Target, a bacterial maturase: MKRRTSRQKYRASLANFRVWSKENRNLPLRLLFGKLNSKLHGYYNYYGLRFNSKSLWDFLYQVERILFKWINSRSQKKSYNWKGFKQLLEEFKVPRPRIAANF

Starting design, a 74-residue minibinder: QEREEELEDRINELGMAIDHGKDRLAAFKQYVDQAVEEGRDAREIRRAYRDQRAASLRILEEIERIIDEIEALQ

This is the structural model for those sequences.
Amino acid sequence: MKRRTSRQKYRASLANFRVWSKENRNLPLRLLFGKLNSKLHGYYNYYGLRFNSKSLWDFLYQVERILFKWINSRSQKKSYNWKGFKQLLEEFKVPRPRIAANF
Amino acid sequence: QEREEELEDRINELGMAIDHGKDRLAAFKQYVDQAVEEGRDAREIRRAYRDQRAASLRILEEIERIIDEIEALQ
């Protein structure tokens, strides 16, 4: 297969995550991050052996941007600034890519 | 008021972009440390550096665009 398949899968994964985030933004945070963590573990496990580390970091960045947007759309007032959202990611132990894999 | 909200949005986006750049660079440093420890080929490390440099430049361009937007709102 050509590199286009990997790029297509990356884009599709983000598109699916955008839909999921919009539909699930009102879940209790503990449940929301539990589901997020499962999705990220699955993504890293499936693609971590096939893709380089930088592609996983780019995916996480986009995932964080997407979720940050939809969590802040839950009410008229924004719930979090970026620093507060980062603390939330740390509190719920959102998984990060393994650093020492391929680059 | 709307302008202030847009400014807040751009400042948050700036922080996110900067932190992304920091995360990518930290990941690269850890890769290099391990590659040196394992005695990997210098050509492999140079290729990884080239890719990281390109990524860092793209992130800096994103940061510049966000800064331009902040300036336009002030």
């Amino acid at each position: 297969m050509k590199r286009r398949t990997s790029r297509q899968k990356y884009r599709a994964s983000l598109a699916n995550f955008r839909v999921w985030s919009k539909e699930n933004r009102n879940l209790p945070l503990r449940l929301l991050f539990g589901k997020l963590n499962s999705k990220l573990h699955g993504y890293y496990n499936y693609y971590g052996l096939r893709f380089n580390s930088k592609s996983l970091w780019d995916f996480l960045y986009q995932v964080e941007r997407i979720l940050f947007k939809w969590i802040n759309s839950r009410s008229q007032k924004k719930s979090y600034n970026w620093k507060g959202f980062k603390q939330l990611l740390e509190e719920f132990k959102v998984p990060r890519p393994r650093i020492a894999a391929n680059f | 008021q709307e302008r202030e909200e847009e400014l807040e949005d751009r400042i948050n986006e700036l922080g996110m972009a900067i932190d992304h750049g920091k995360d990518r660079l930290a990941a690269f440093k850890q890769y290099v440390d391990q590659a040196v420890e394992e005695g990997r080929d210098a050509r492999e490390i140079r290729r990884a550096y080239r890719d990281q440099r390109a990524a860092s430049l793209r992130i800096l361009e994103e940061i510049e665009r966000i800064i331009d937007e902040i300036e336009a709102l002030q």

The site is a largely helical surface where the target's Trp57, Tyr61, Phe68 and Trp82 lie among charged residues, with a tail carrying Ile99 and Phe103 to one side. The binder lays its first helix along this surface, and its second helix touches the target's Lys54, Tyr61 and Phe103. All complexes here are computed models, and the binding outcomes are predicted from them, not measured.

The first round puts leucine in place of the binder's Glu5, histidine in place of Asp9, glutamate in place of Asp19 and methionine in place of Gln34. In terms of predicted binding, this makes the binder far inferior to the starting design. His9 gives up the salt bridge to the target's Lys78. Glu19 keeps the one to the target's Lys86 but no longer hydrogen-bonds to Trp82, perhaps because it is a carbon longer. Met34 finds the target's Ala101, apparently without making up for these losses.

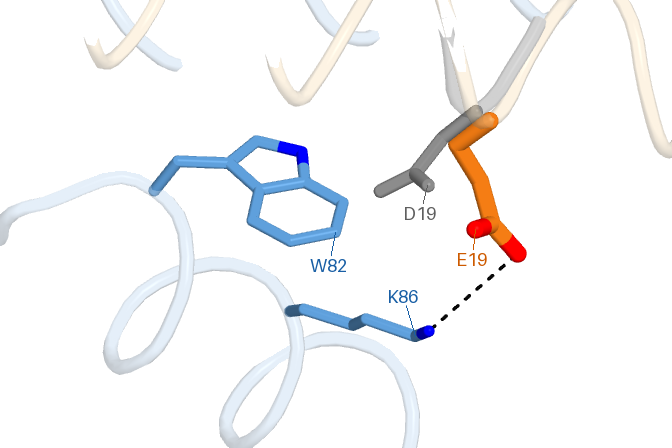
Glutamate (orange) in place of the binder's Asp19 (gray), with the target's Trp82 and Lys86 in blue. Each close-up shows one of several predicted models, with close polar atoms joined by dashes; the text goes by what most predictions agree on, which may be fewer bonds.

The next change is glutamate in place of both Asp9 and Asp23, leucine in place of Gly15 and glutamine in place of Ala27. The predicted effect is a much looser hold on the target. Leu15 settles against the target's Trp82, Gln27 reaches its Ile99, and Glu23 still pairs with its Arg96. However, position 9 again loses the target's Lys78, and the binder's His20 lets go of the target's Asp58. Those polar contacts may be worth more than the added packing.

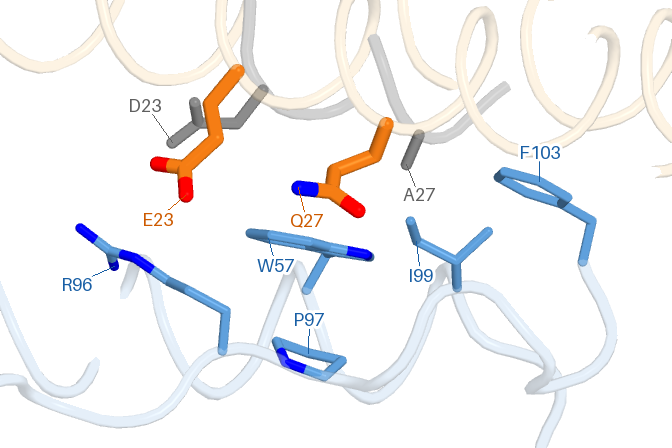
Glutamine in place of Ala27 and glutamate in place of Asp23, near the target's Trp57, Arg96 and Ile99.

With arginine in place of the binder's His20 and isoleucine in place of Tyr31, the modelled interface is far less stable. His20 normally hydrogen-bonds to the target's Asp58 and leans on its Tyr61, while Tyr31 rests against its Phe103. Both mutations remove a flat ring from an aromatic partner, a plausible cost, but the variant cannot be placed reliably enough to read its contacts.

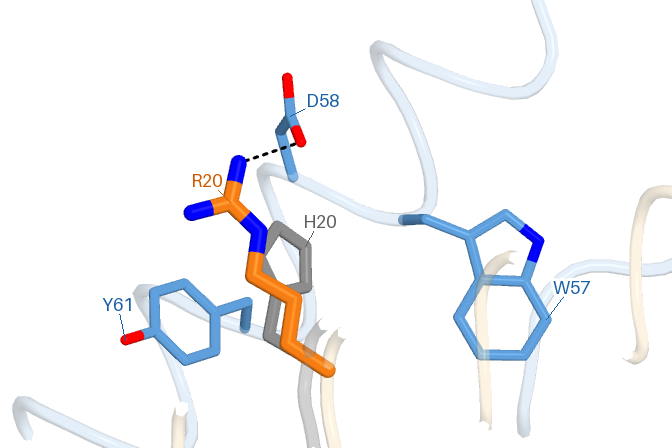
Arginine in place of His20, beside the target's Trp57, Asp58 and Tyr61.

When you put glutamine in place of Glu5, leucine in place of Met16 and glutamate in place of both Arg24 and Tyr31, the binder's predicted affinity falls sharply. No trustworthy arrangement emerges. In the starting design, Met16 lies among the target's Arg65, Phe68 and Trp82, and Arg24 pairs with its Asp58. Branching at 16 and an acid facing an acid at 24 are both reasonable suspects.

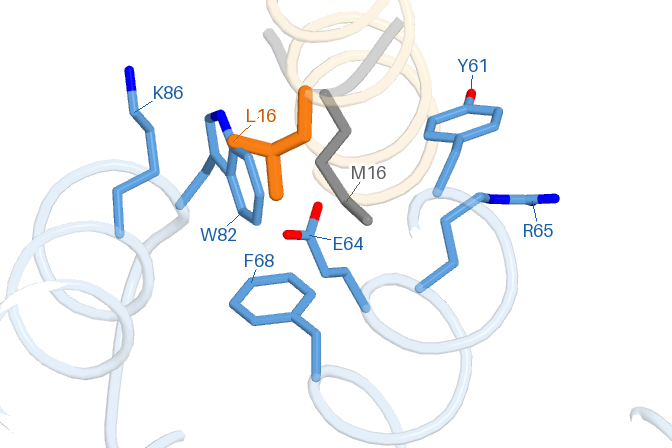
Leucine in place of Met16, overlaid on the earlier pose among the target's Arg65, Phe68 and Trp82.

The variant with histidine in place of Asp19 and serine in place of Asp23 is predicted to bind worse. Both new side chains still touch the target, but His19 loses the hydrogen bond to its Trp82 and the salt bridge to its Lys86, and Ser23 loses the pairing with its Arg96. A new bridge from the binder's Glu13 to the target's Arg65 does not seem to compensate.

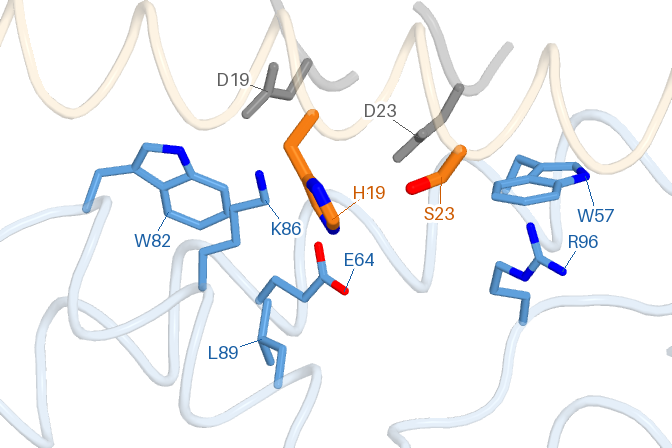
Histidine in place of Asp19 and serine in place of Asp23, with the target's Trp57, Trp82, Lys86 and Arg96.

In this model, histidine in place of Glu5, aspartate in place of His20, lysine in place of Arg24 and methionine in place of Asp51 appear to leave the binder much worse at binding. Its position on the target becomes uncertain. Judging from the old contacts, Asp20 could repel the target's Asp58, and Met51 cannot keep the salt bridge to the target's Lys54.

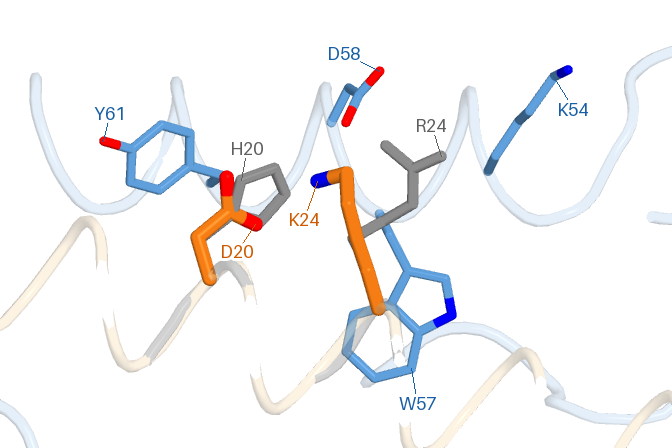
Lysine in place of Arg24 and aspartate in place of His20, overlaid on the earlier pose near the target's Lys54, Asp58 and Tyr61.

Round seven tries valine in place of Asn12, glutamate in place of Asp19, aspartate in place of His20 and leucine in place of Gln30. For binding, the result is expected to be far inferior to the starting design. Asn12 ordinarily sits against the target's Phe68, Asn81 and Trp82, hydrogen-bonding to the tryptophan's backbone. Valine's side chain cannot make that bond, and position 20 is again acidic, though without a dependable complex these remain inferences.

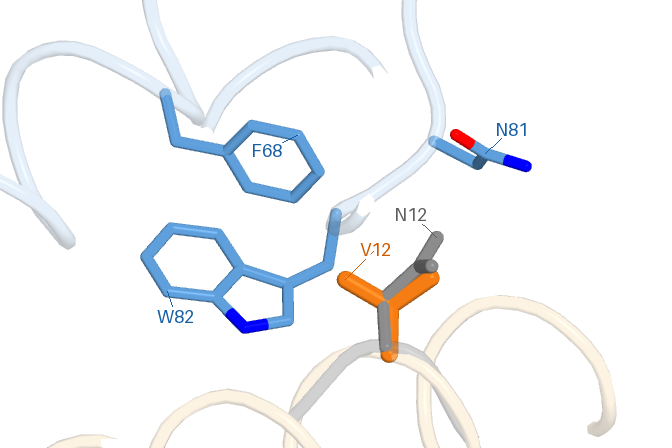
Valine in place of Asn12, overlaid on the earlier pose beside the target's Phe68, Asn81 and Trp82.

Next come phenylalanine in place of Asn12, glutamate in place of His20, alanine in place of Arg24 and arginine in place of Gln30. The binder's computed hold is far looser, and it finds no convincing seat. Phenylalanine may be too bulky for the asparagine's niche, and the target's Asp58 would lose its histidine and arginine partners while gaining an acidic neighbour.

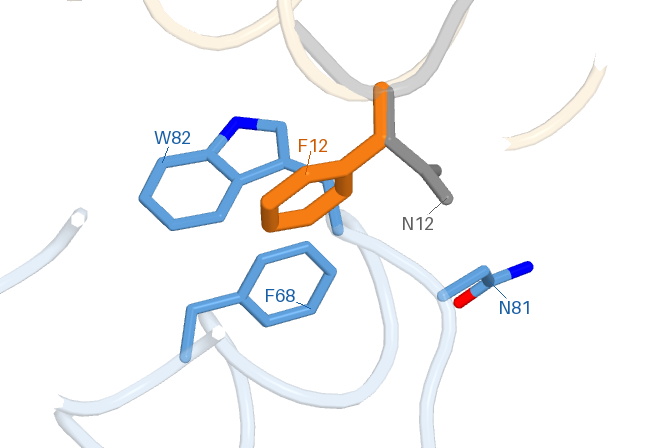
Phenylalanine in place of Asn12, overlaid on the earlier pose with the target's Phe68, Asn81 and Trp82.

With arginine in place of the binder's Asp23 and isoleucine in place of Gln34, the interface is predicted to be more stable. Position 23 stays against the target's Trp57 but switches salt-bridge partners, from the target's Arg96 to its Glu64. The long side chain can both reach that acid and lie along the indole, which may offset having Arg96's like charge nearby. Ile34 grazes the target's Ile99 to Ala101, where glutamine made no lasting contact. Either mutation could be responsible, and both carry forward in the best design so far.

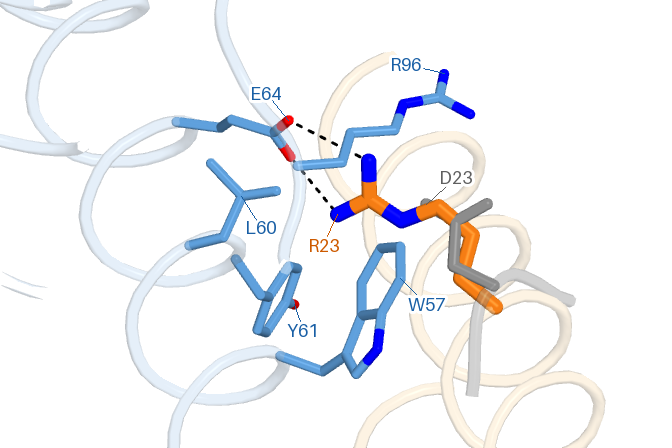
Arginine in place of Asp23, with the target's Trp57, Glu64 and Arg96.

When you give that design histidine in place of Phe28 and arginine in place of Ala48, computed affinity drops steeply. Both original residues nestle against the target's Phe103. The new contacts cannot be assigned with confidence, but a polar ring and a large charged side chain probably make a poor home for a phenyl group.

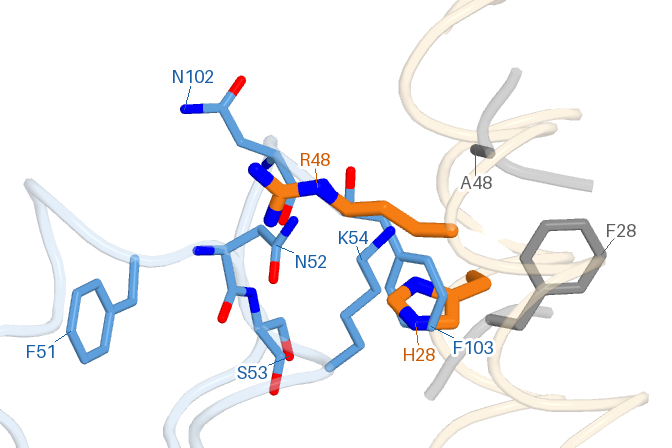
Histidine in place of Phe28 and arginine in place of Ala48, overlaid on the earlier pose near the target's Phe51, Lys54 and Phe103.

The variant with isoleucine in place of Met16 and methionine in place of Arg23 is predicted to bind far worse than the best design so far. Packing looks ample: Ile16 keeps the methionine's neighbours and adds the target's Tyr61, and Met23 touches the target's Trp57, Leu60 and Tyr61. But the bridge to the target's Glu64 is gone, and the binder's Asn12, His20 and Arg24 each lose some packing. The missing charge, or a stiffer branched residue at 16, could explain it.

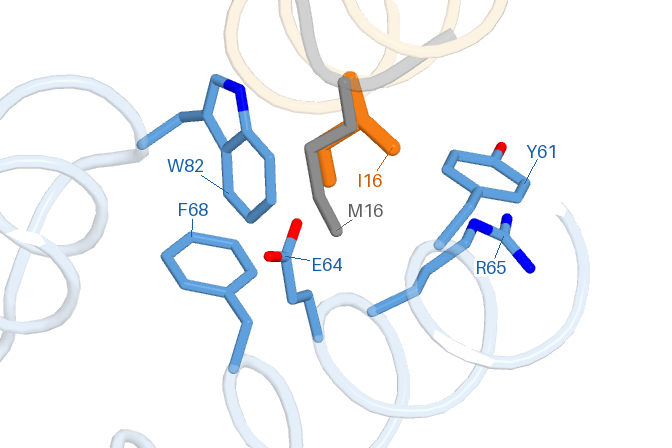
Isoleucine in place of Met16, among the target's Tyr61, Arg65, Phe68 and Trp82.

As modelled, asparagine in place of Gly15 and tryptophan in place of Tyr31 appear to leave the binder no better or worse at binding. Asn15 rests on the target's Trp82, which glycine only brushed. Trp31 stays on the target's Phe103, reaches its Ile99 and hydrogen-bonds to the backbone of its Ala101. The contacts do not explain why this brings no gain, and neither mutation is kept.

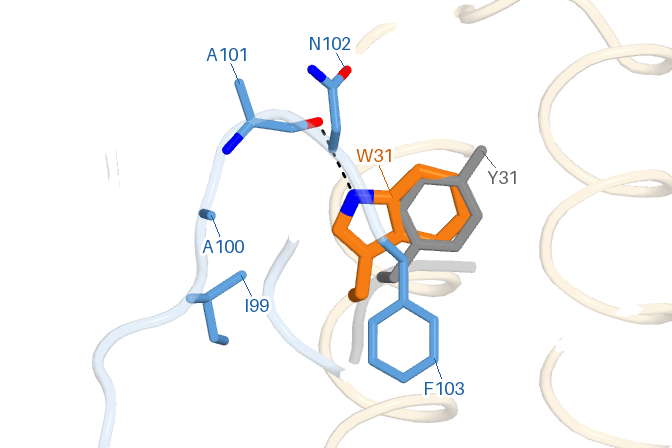
Tryptophan in place of Tyr31, along the target's Ile99 to Phe103.

Round thirteen puts alanine in place of the binder's Glu37, histidine in place of Asp51, arginine in place of its own Glu64 and glutamate in place of Asp68. In terms of predicted binding, this is superior to the best design so far. Position 51 trades a salt bridge with the target's Lys54 for contact with its Phe103 and a hydrogen bond to that residue's backbone. The binder's Arg58 also gains a bridge to the target's Asp58. His51 is the tempting explanation, since the other mutated positions make no lasting contact, but they shift the overall charge and may contribute. All four carry forward.

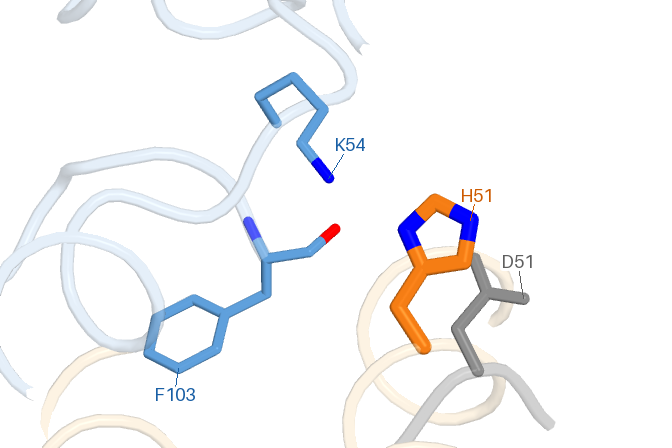
Histidine in place of Asp51, with the target's Lys54 and Phe103.

The change now is arginine in place of both Glu5 and Asp9, aspartate in place of Phe28 and methionine in place of His51. The binder's predicted hold becomes much looser, with no well-defined complex. On the old geometry, both arginines would approach the target's positive Lys78, and its Phe103 would face a carboxylate instead of an aromatic ring. Either could be costly.

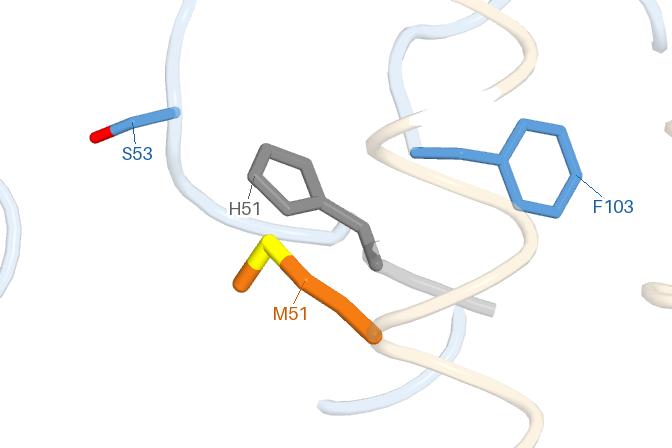
Methionine in place of His51, overlaid on the earlier pose beside the target's Ser53 and Phe103.

With glutamine in place of the binder's Asp33 and alanine in place of its Glu61, the modelled interface is about as stable as before. Neither position engages the target steadily, before or after, which probably accounts for the indifference. The mutations are not retained.

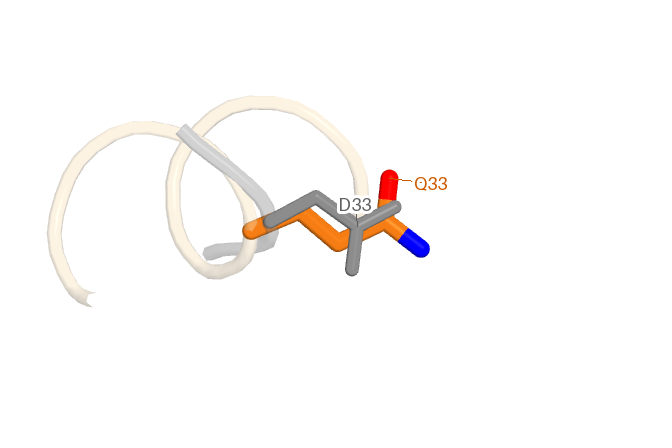
Glutamine in place of Asp33, with no target residue near enough to draw.

When you put histidine in place of Ala27 and threonine in place of Arg47, the binder's expected affinity falls a long way. Arg47 only skims the target's Phe51, whereas Ala27 is tucked against its Trp57 and Phe103. A rigid ring may not fit there, though the variant's placement is too uncertain to confirm it.

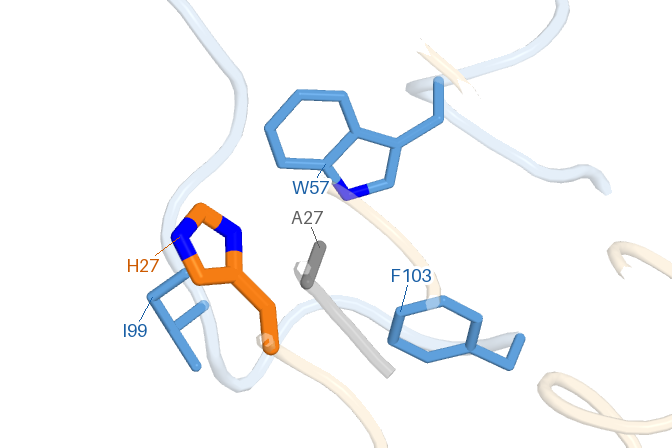
Histidine in place of Ala27, overlaid on the earlier pose with the target's Trp57, Ile99 and Phe103.

The variant with tyrosine in place of Arg23 and glutamine in place of Glu44 is predicted to bind far worse. Tyr23 still lies on the target's Trp57 and hydrogen-bonds to its Arg96, but forfeits the bridge to its Glu64. Gln44 exchanges a bridge to the target's Arg50 for a hydrogen bond to the backbone of its Ala101. Neutral hydrogen bonds seem a poor substitute for these charge pairs.

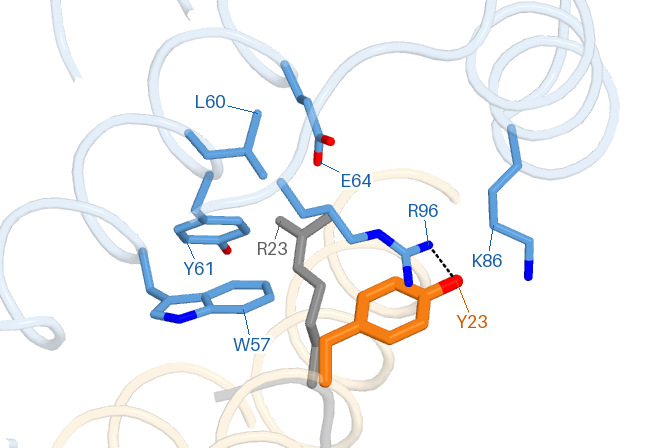
Tyrosine in place of Arg23, with the target's Trp57, Glu64 and Arg96.

The best design overall comes from round thirteen and is predicted to bind far better than the start, with a confidently modelled interface. It carries Arg23, Ile34, Ala37, His51, Arg64 and Glu68: QEREEELEDRINELGMAIDHGKRRLAAFKQYVDIAVAEGRDAREIRRAYRHQRAASLRILEEIRRIIEEIEALQ

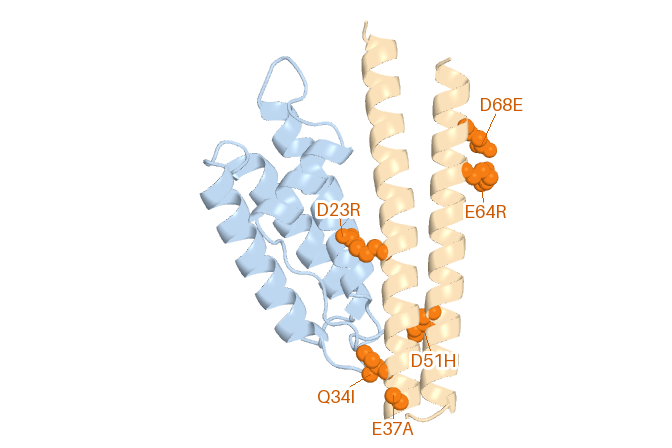
The whole final complex, with the target pale blue, the binder pale orange and the side chains that differ from the start as orange spheres.

The predictions favor a binder that covers this target's aromatic residues while matching the charges around them, although no round isolates a single mutation. Along the first helix, that means aspartates at 9 and 19 for the target's Lys78 and Lys86, asparagine at 12 for the backbone of its Trp82, and flexible methionine at 16 against its Phe68. The binder's His20, Arg24 and Arg58 attend to the target's Asp58, and a long positive side chain at 23 spans its Trp57 and Glu64.

Around the target's Phe103, the models favor a small residue at binder position 27, aromatic rings at 28 and 31, and histidine at 51. Nearby, isoleucine at 34 meets the target's Ile99 and an acid at 44 pairs with its Arg50. The predictions argue against acids facing the target's Asp58, charges crowding its Phe103, and giving up the polar contacts of the binder's first helix merely for more packing.